The starting design was a 70-residue minibinder with no confidently predicted pose on its target, the bleomycin resistance protein. Every structure and binding effect described here was predicted by computation rather than measured.

Target sequence: MVNAAVTFGQPSPILRIFDDEKAREFYCHFLGFRLVWEHRFEPGLPLYAEVERAGLRLHLSGHHGDACPGSTVFVRMTGIRAFQAELLARNYGFARPGIEALPWGLVMEIADPFGNRLRFCEETPEA

Starting binder: NIEEYMDYLGDNLFSYYKPIQKDLKKIVKKYKGDLKLLREKLYEFIEENVDEKQLDDVKDIIEVFIYNFQ

Structure prediction before any mutation:
């Protein structure tokens, strides 16, 4: 009997967007993601794109049904205070992200222009 | 504050369908004190004024907007 190995990579959450330029401004110019690729199935149809930063991959979809609008993504990370300082230095739009200290770590939640939330967490490294 | 965020989120979301963007913002301004009524009035407006092909997308916008203030 031959067993095929099954492995899974890290998931790429799909987030609903409603404006391509506002999405690029927020994810690329503000949060520092790079655009990996973008695609429209046909001219005039909504954008579908992949953005990446430091191993975090997200898909941004303008298609109805690809993702629930207003989704939250929880992201474990390191360097959260440096990341906050970077974002505050950019002084971009409405976003003034703050860090909350919780029993399990430092948490910084940032809302995008479309009601999605990215909840970054640097976990406490304790037993 | 919440009123400033409501304006910010509305400006970003309602620009998706420009022909009615100003109308949606007026409805929010008029009914912002009562989220259940606001939702009802937003739905009444878009059911009458948005082309059937775009209605699902505009409904998604309304739901995201309301959800953030419940």
């Amino acid at each position: 009997m031959v067993n095929a190995a099954v492995t899974f990579g890290q998931p790429s959450p799909i987030l609903r967007i409603f404006d391509d330029e506002k999405a690029r401004e927020f994810y690329c110019h503000f949060l520092g993601f790079r655009l990996v690729w973008e695609h429209r199935f046909e001219p005039g149809l909504p954008l579908y794109a992949e953005v990446e930063r430091a191993g975090l991959r997200l898909h941004l979809s303008g298609h109805h049904g690809d993702a629930c609008p207003g989704s939250t993504v929880f992201v474990r990370m390191t360097g959260i205070r440096a990341f906050q300082a970077e974002l505050l230095a950019r002084n971009y739009g409405f976003a003034r992200p703050g860090i909350e200290a919780l029993p399990w770590g430092l948490v910084m939640e940032i809302a995008d222009p479309f009601g999605n939330r990215l909840r970054f967490c640097e976990e406490t490294p304790e037993a | 504050n919440i009123e400033e965020y409501m304006d910010y989120l509305g400006d970003n979301l309602f620009s998706y369908y420009k022909p009615i963007q100003k109308d949606l913002k007026k409805i929010v301004k008029k009914y912002k004190g009562d989220l259940k009524l606001l939702r009802e009035k937003l739905y009444e407006f878009i059911e009458e004024n948005v082309d059937e092909k775009q209605l699902d997308d505009v409904k998604d916008i309304i739901e995201v907007f309301i959800y953030n203030f419940q």

## Variant 1

With binder Gln21 to Asp in helix 2 and Asp57 to Tyr in helix 4, the variant ranked lower than the start. Neither design had a reliable pose, so contacts could not explain why. The start remained the working design.

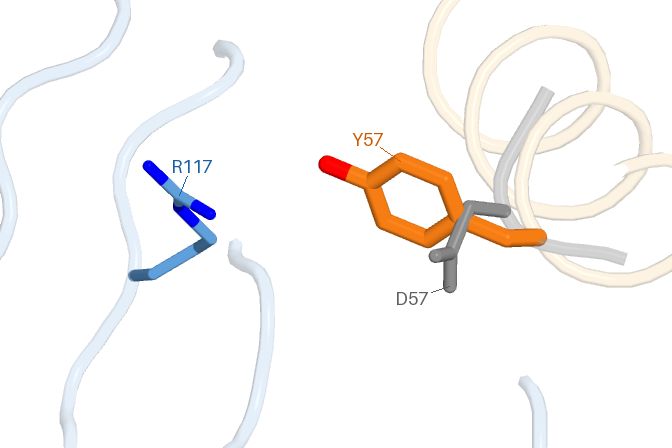
Asp57 to Tyr near target Arg117, with the old binder laid onto the new pose, the old side chain gray, the new one orange and the target blue. These views use one predicted model apiece and draw its polar contacts as dashes; the text counts only contacts that most of the models share.

## Variant 2

Asp56 to Tyr, in helix 4, left predicted binding essentially unchanged. The pose remained uncertain, leaving no contacts to interpret, and the substitution was not kept.

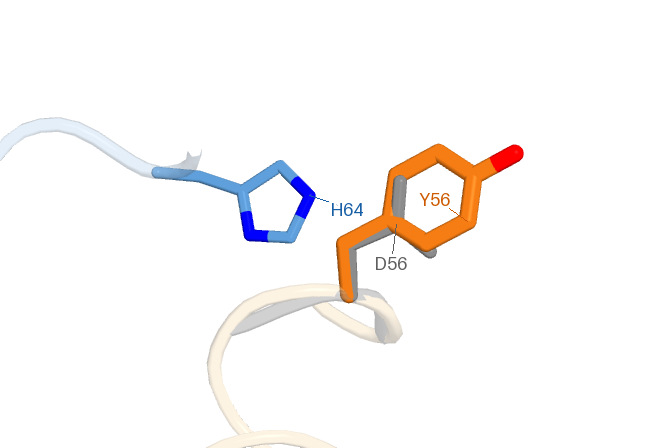
Asp56 to Tyr near target His64.

## Variant 3

Gly10 to Ser in helix 1, together with Ile61 to Ala in helix 4, improved predicted binding. A defined pose emerged, with Ala61 against target Phe18 and Ser10 making no consistent target contact. Alanine may have made room for the target's ring, or serine may have steadied the helix, but neither substitution was isolated. Both entered the working design.

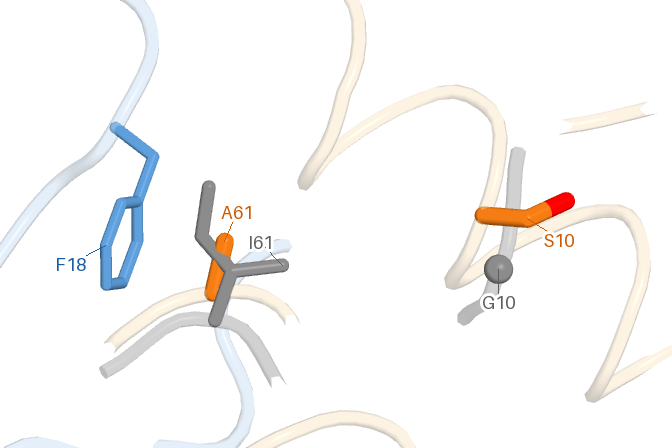
Ile61 to Ala and Gly10 to Ser, with target Phe18.

## Variant 4

Tyr16 to Val, in helix 1, was predicted to be helpful. Tyrosine had only grazed target Phe18, Asp19 and Gly44, whereas valine rested against Phe18, suggesting that a compact hydrophobic group fitted better there. Binder Lys18 also gained a salt bridge to target Asp19, although binder Ser15 lost its packing against target Lys22. Val16 was carried forward.

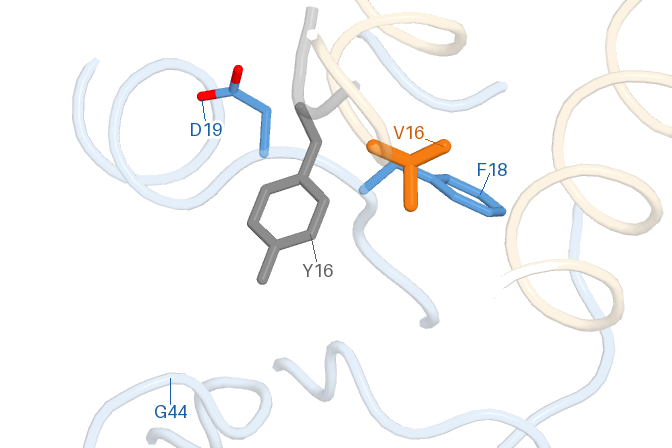
Tyr16 to Val near target Phe18, Asp19 and Gly44.

## Variant 5

Ser15 to Pro, in helix 1, sharply reduced predicted binding. Serine had hydrogen-bonded to target Asp19, and the variant had no dependable pose. Proline lacks both a hydroxyl and a backbone NH, so it probably removed that bond and may have distorted the helix. Ser15 stayed.

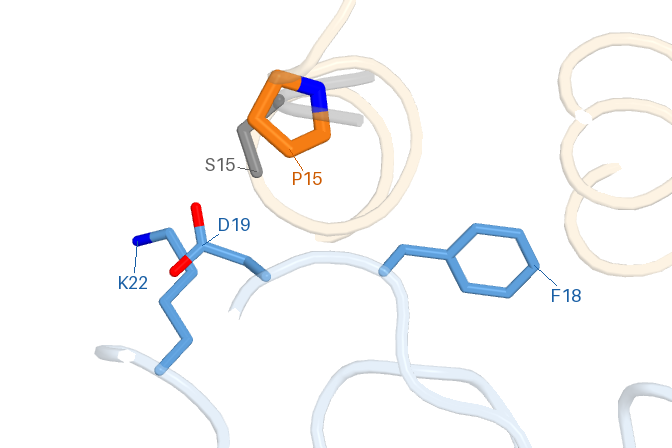
Ser15 to Pro near target Phe18, Asp19 and Lys22.

## Variant 6

Val64 to Lys, in helix 4, was predicted to be very damaging. Valine had lain against target Phe18 and Pro69; with lysine, the binder could not be placed confidently. A charge was probably costly to bury against these nonpolar rings. The substitution was dropped.

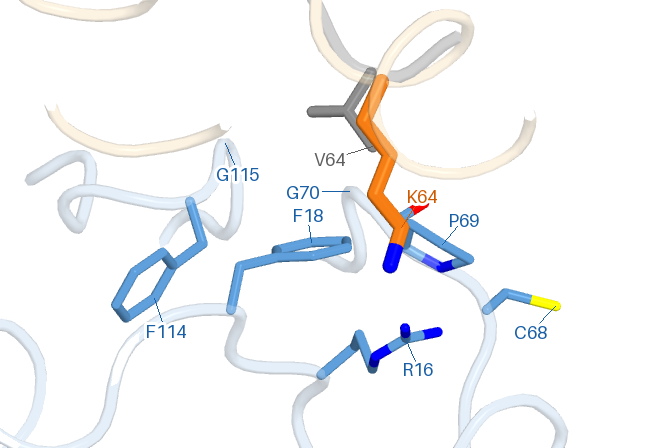
Val64 to Lys, laid onto the earlier design's pose, near target Arg16, Phe18, Cys68 and Pro69.

## Variant 7

Val64 to Phe ranked far higher than the working design. Phenylalanine kept valine's contacts with target Phe18 and Pro69 and also reached Arg16 and Cys68, apparently filling the site more completely.

Helix 1 gained contacts too: binder Leu9 met target Phe114, binder Asp11 formed a salt bridge with target Lys22, and binder Asn12 hydrogen-bonded to the backbone of target Pro113. The larger ring may thus have seated the whole binder better. Phe64 joined the working design.

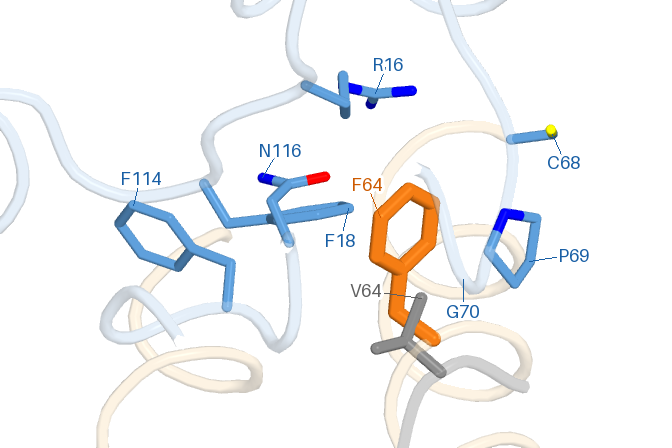
Val64 to Phe among target Arg16, Phe18, Cys68 and Pro69.

## Variant 8

Predicted binding was reduced by Lys18 to Glu, in a loop, combined with Glu63 to Asp in helix 4. Lysine's salt bridge to target Asp19 disappeared, and glutamate found no steady partner. Position 63 only brushed target Pro69 in either form.

Binder Val16 gained packing against target Asp19 but lost a backbone hydrogen bond to target Phe18. The binder's Asp11 salt bridge and Ser15 packing also went. Reversing the charge beside an acidic target residue seemed the likelier cause, though it was not tested alone. Neither substitution was kept.

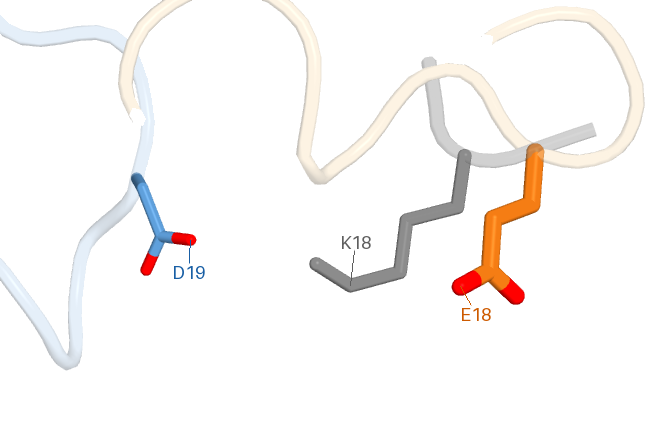
Lys18 to Glu near target Asp19.

## Variant 9

Ser15 to Tyr was predicted to be very harmful. The ring lay against target Asp19 and Lys22, but serine's hydrogen bond to Asp19 was gone. The binder also lost the salt bridges from Asp11 and Lys18 and the backbone hydrogen bond from Val16. The added bulk probably displaced these polar contacts, and serine was retained.

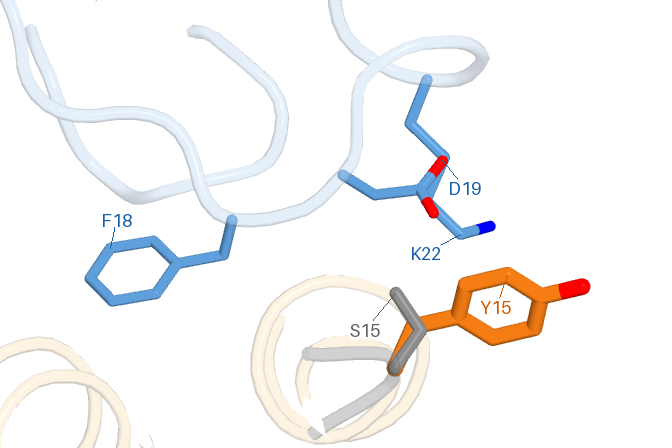
Ser15 to Tyr near target Phe18, Asp19 and Lys22.

## Variant 10

The combination of Ser15 to Pro and Phe64 to Tyr ranked far lower and was discarded. The working design's Ser15 hydrogen bond and Phe64 packing gave way to an uncertain pose. Proline had already been very damaging alone, so the effect of tyrosine's extra hydroxyl could not be judged.

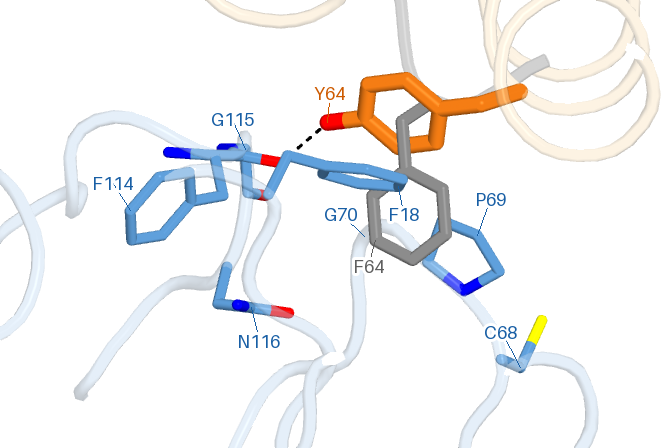
Phe64 to Tyr near target Phe18, Cys68, Pro69 and Phe114.

## Variant 11

With Asp57 to Leu and Ala61 to Phe, both in helix 4, predicted binding was greatly reduced. Aspartate had formed a salt bridge with target Arg16, and alanine had touched target Phe18; afterward, no reliable pose remained. The lost charge, crowding by the new ring, or both could have been responsible. The working design stood.

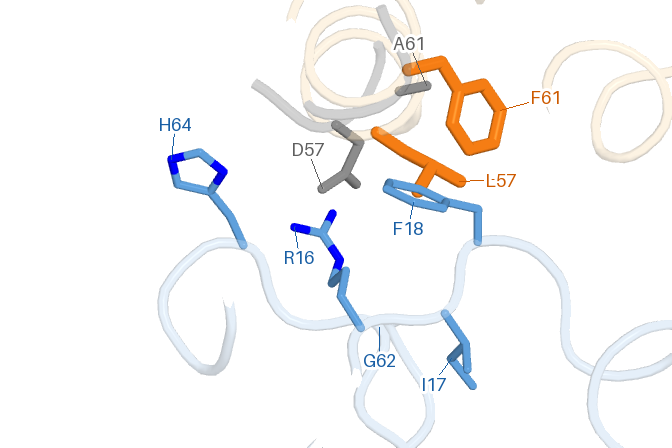
Asp57 to Leu and Ala61 to Phe near target Arg16, Phe18 and His64.

## Variant 12

Asn12 to Ile, in helix 1, ranked much lower and left the pose unresolved. Asparagine had nestled against target Lys22, Pro113 and Phe114, hydrogen-bonding to Lys22 and the Pro113 backbone. Isoleucine is similar in size, but its side chain cannot make those bonds, which likely explained the drop. Asn12 stayed.

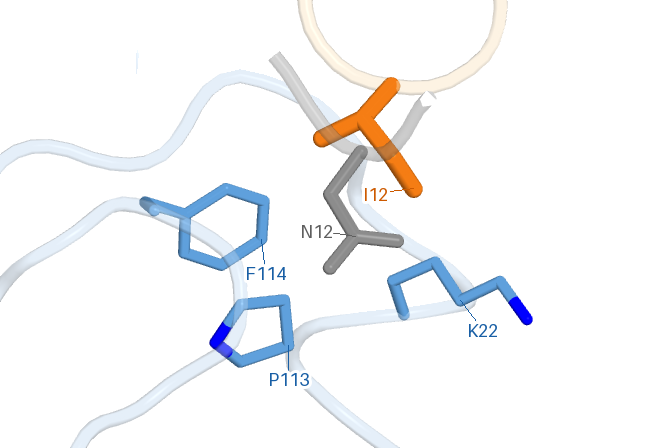
Asn12 to Ile near target Lys22, Pro113 and Phe114.

## Variant 13

Together, Ser15 to Thr and Asp57 to Ala were predicted to be harmful. Threonine preserved serine's hydrogen bond and packing with target Asp19. Alanine lost the salt bridge to target Arg16 and only skimmed that residue and Phe18.

Binder Tyr5 also lost its packing against target Phe94, and the binder's Asp11 salt bridge and Val16 backbone bond disappeared. The missing charge was a plausible cause, but threonine's methyl group could also have shifted helix 1. Both substitutions were dropped.

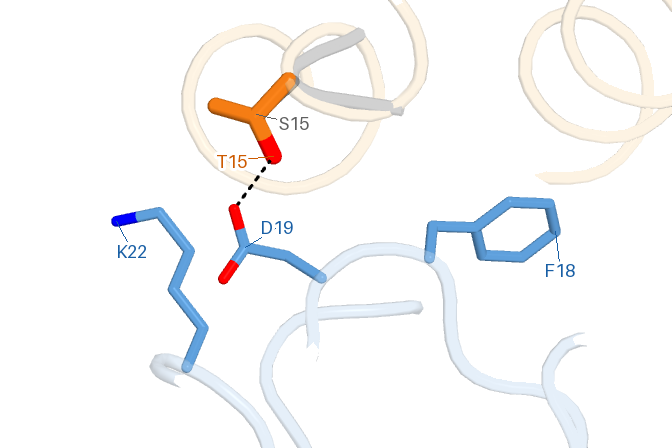
Ser15 to Thr near target Phe18, Asp19 and Lys22.

## Variant 14

Ala61 to Trp severely reduced predicted binding. Alanine had fitted against target Phe18, whereas tryptophan gave no trustworthy pose. This single substitution suggested that the gap between helix 4 and the target was too narrow for a large ring. Ala61 was retained.

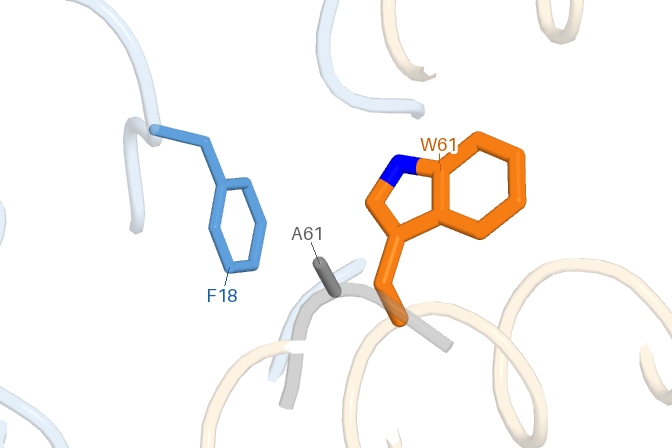
Ala61 to Trp near target Phe18.

## Variant 15

Leu9 to Val, in helix 1, ranked lower. Leucine had reached target Phe114, but valine made no lasting target contact, presumably because it was too short. Binder Tyr8 also lost its packing against target Pro113. The working design kept leucine.

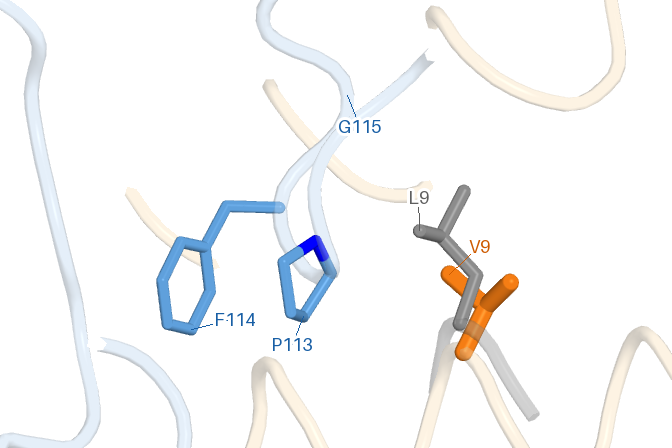
Leu9 to Val near target Pro113, Phe114 and Gly115.

## Variant 16

Phe64 to Ile was predicted to be damaging. Like the earlier valine, isoleucine contacted target Phe18 and Pro69 but missed Arg16 and Cys68. Binder Asn12 lost its bond to the target backbone, while binder Tyr8 gained packing and a hydrogen bond with target Tyr92. Those gains apparently did not replace the ring's broader coverage, and Phe64 stayed.

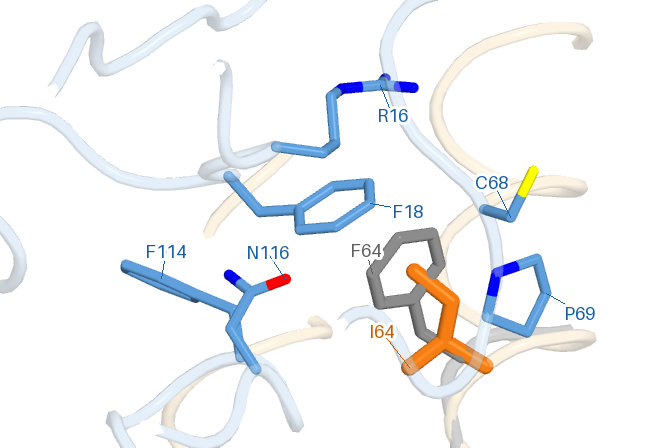
Phe64 to Ile among target Arg16, Phe18, Cys68 and Pro69.

## Variant 17

Val16 to Tyr with Ala61 to Val ranked far lower. Both positions had touched target Phe18, and enlarging them left the binder without a clear pose. Crowding would fit the earlier gains from smaller residues here, though the two effects could not be separated. Neither substitution was adopted.

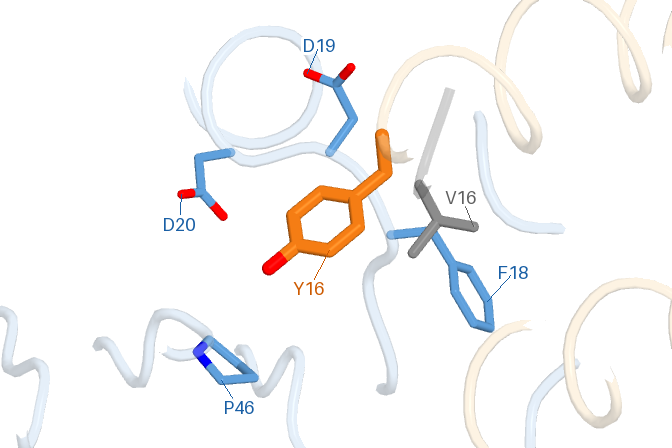
Val16 to Tyr near target Phe18, Asp19, Asp20 and Pro46.

## Variant 18

Tyr8 to Ile and Leu13 to Tyr, both in helix 1, greatly reduced predicted binding. Tyr8 had leaned on target Phe94 and Pro113, and Leu13 on target Phe18 and Phe114. The variant's placement was uncertain. Losing one aromatic surface, or forcing a larger, more polar group against two phenylalanines, might each have contributed. The pair was discarded.

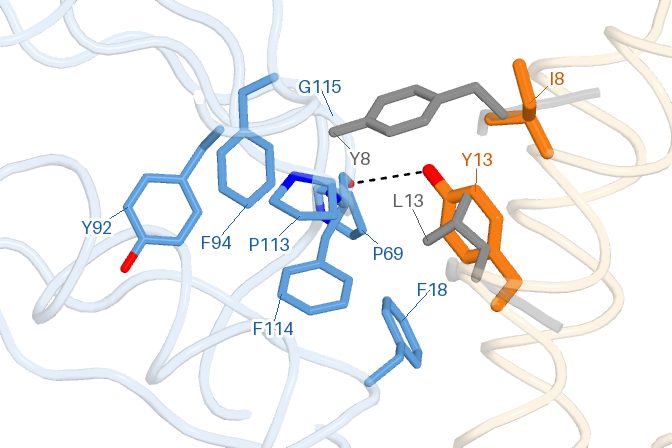
Leu13 to Tyr and Tyr8 to Ile near target Phe18, Phe94, Pro113 and Phe114.

## The resulting design

Variant 7 was the best overall, carrying Gly10 to Ser, Tyr16 to Val, Ile61 to Ala and Val64 to Phe. It ranked far higher than the start and had a confidently predicted interface.

Final binder: NIEEYMDYLSDNLFSVYKPIQKDLKKIVKKYKGDLKLLREKLYEFIEENVDEKQLDDVKDAIEFFIYNFQ

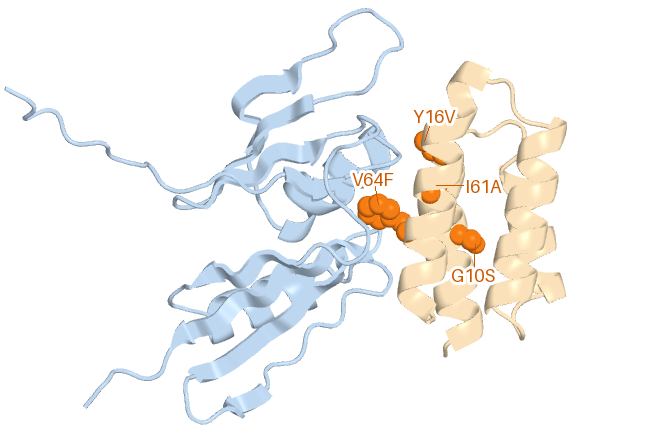
The final complex, with the target pale blue, the binder pale orange and side chains that differ from the start as orange spheres.

The predictions favored a nonpolar core around target Phe18 and Phe114, supplied by binder helices 1 and 4. This meant phenylalanine at 64, small alanine at 61, compact valine at 16 and leucines at 9 and 13. Binder Tyr5 and Tyr8 extended the interface to target Phe94, Asp56 to target His64, and Tyr67 to target Pro69 and Gly70, though their separate contributions were not established.

Around that core, the predictions favored matched polar partners: binder Asn12 for target Lys22 and the Pro113 backbone, binder Ser15 and Lys18 for target Asp19, and binder Asp57 for target Arg16. Binder Asp11 and Asp60 added salt bridges to target Lys22 and Arg16, respectively, but were never varied. Evidence at binder positions 8, 13, 18 and 57 came only from paired substitutions.

They disfavored lysine or a smaller aliphatic group at 64, bulk at 16 or 61, proline or tyrosine at 15, isoleucine at 12 and a shorter side chain at 9, and probably also the loss of complementary charge at 18 or 57.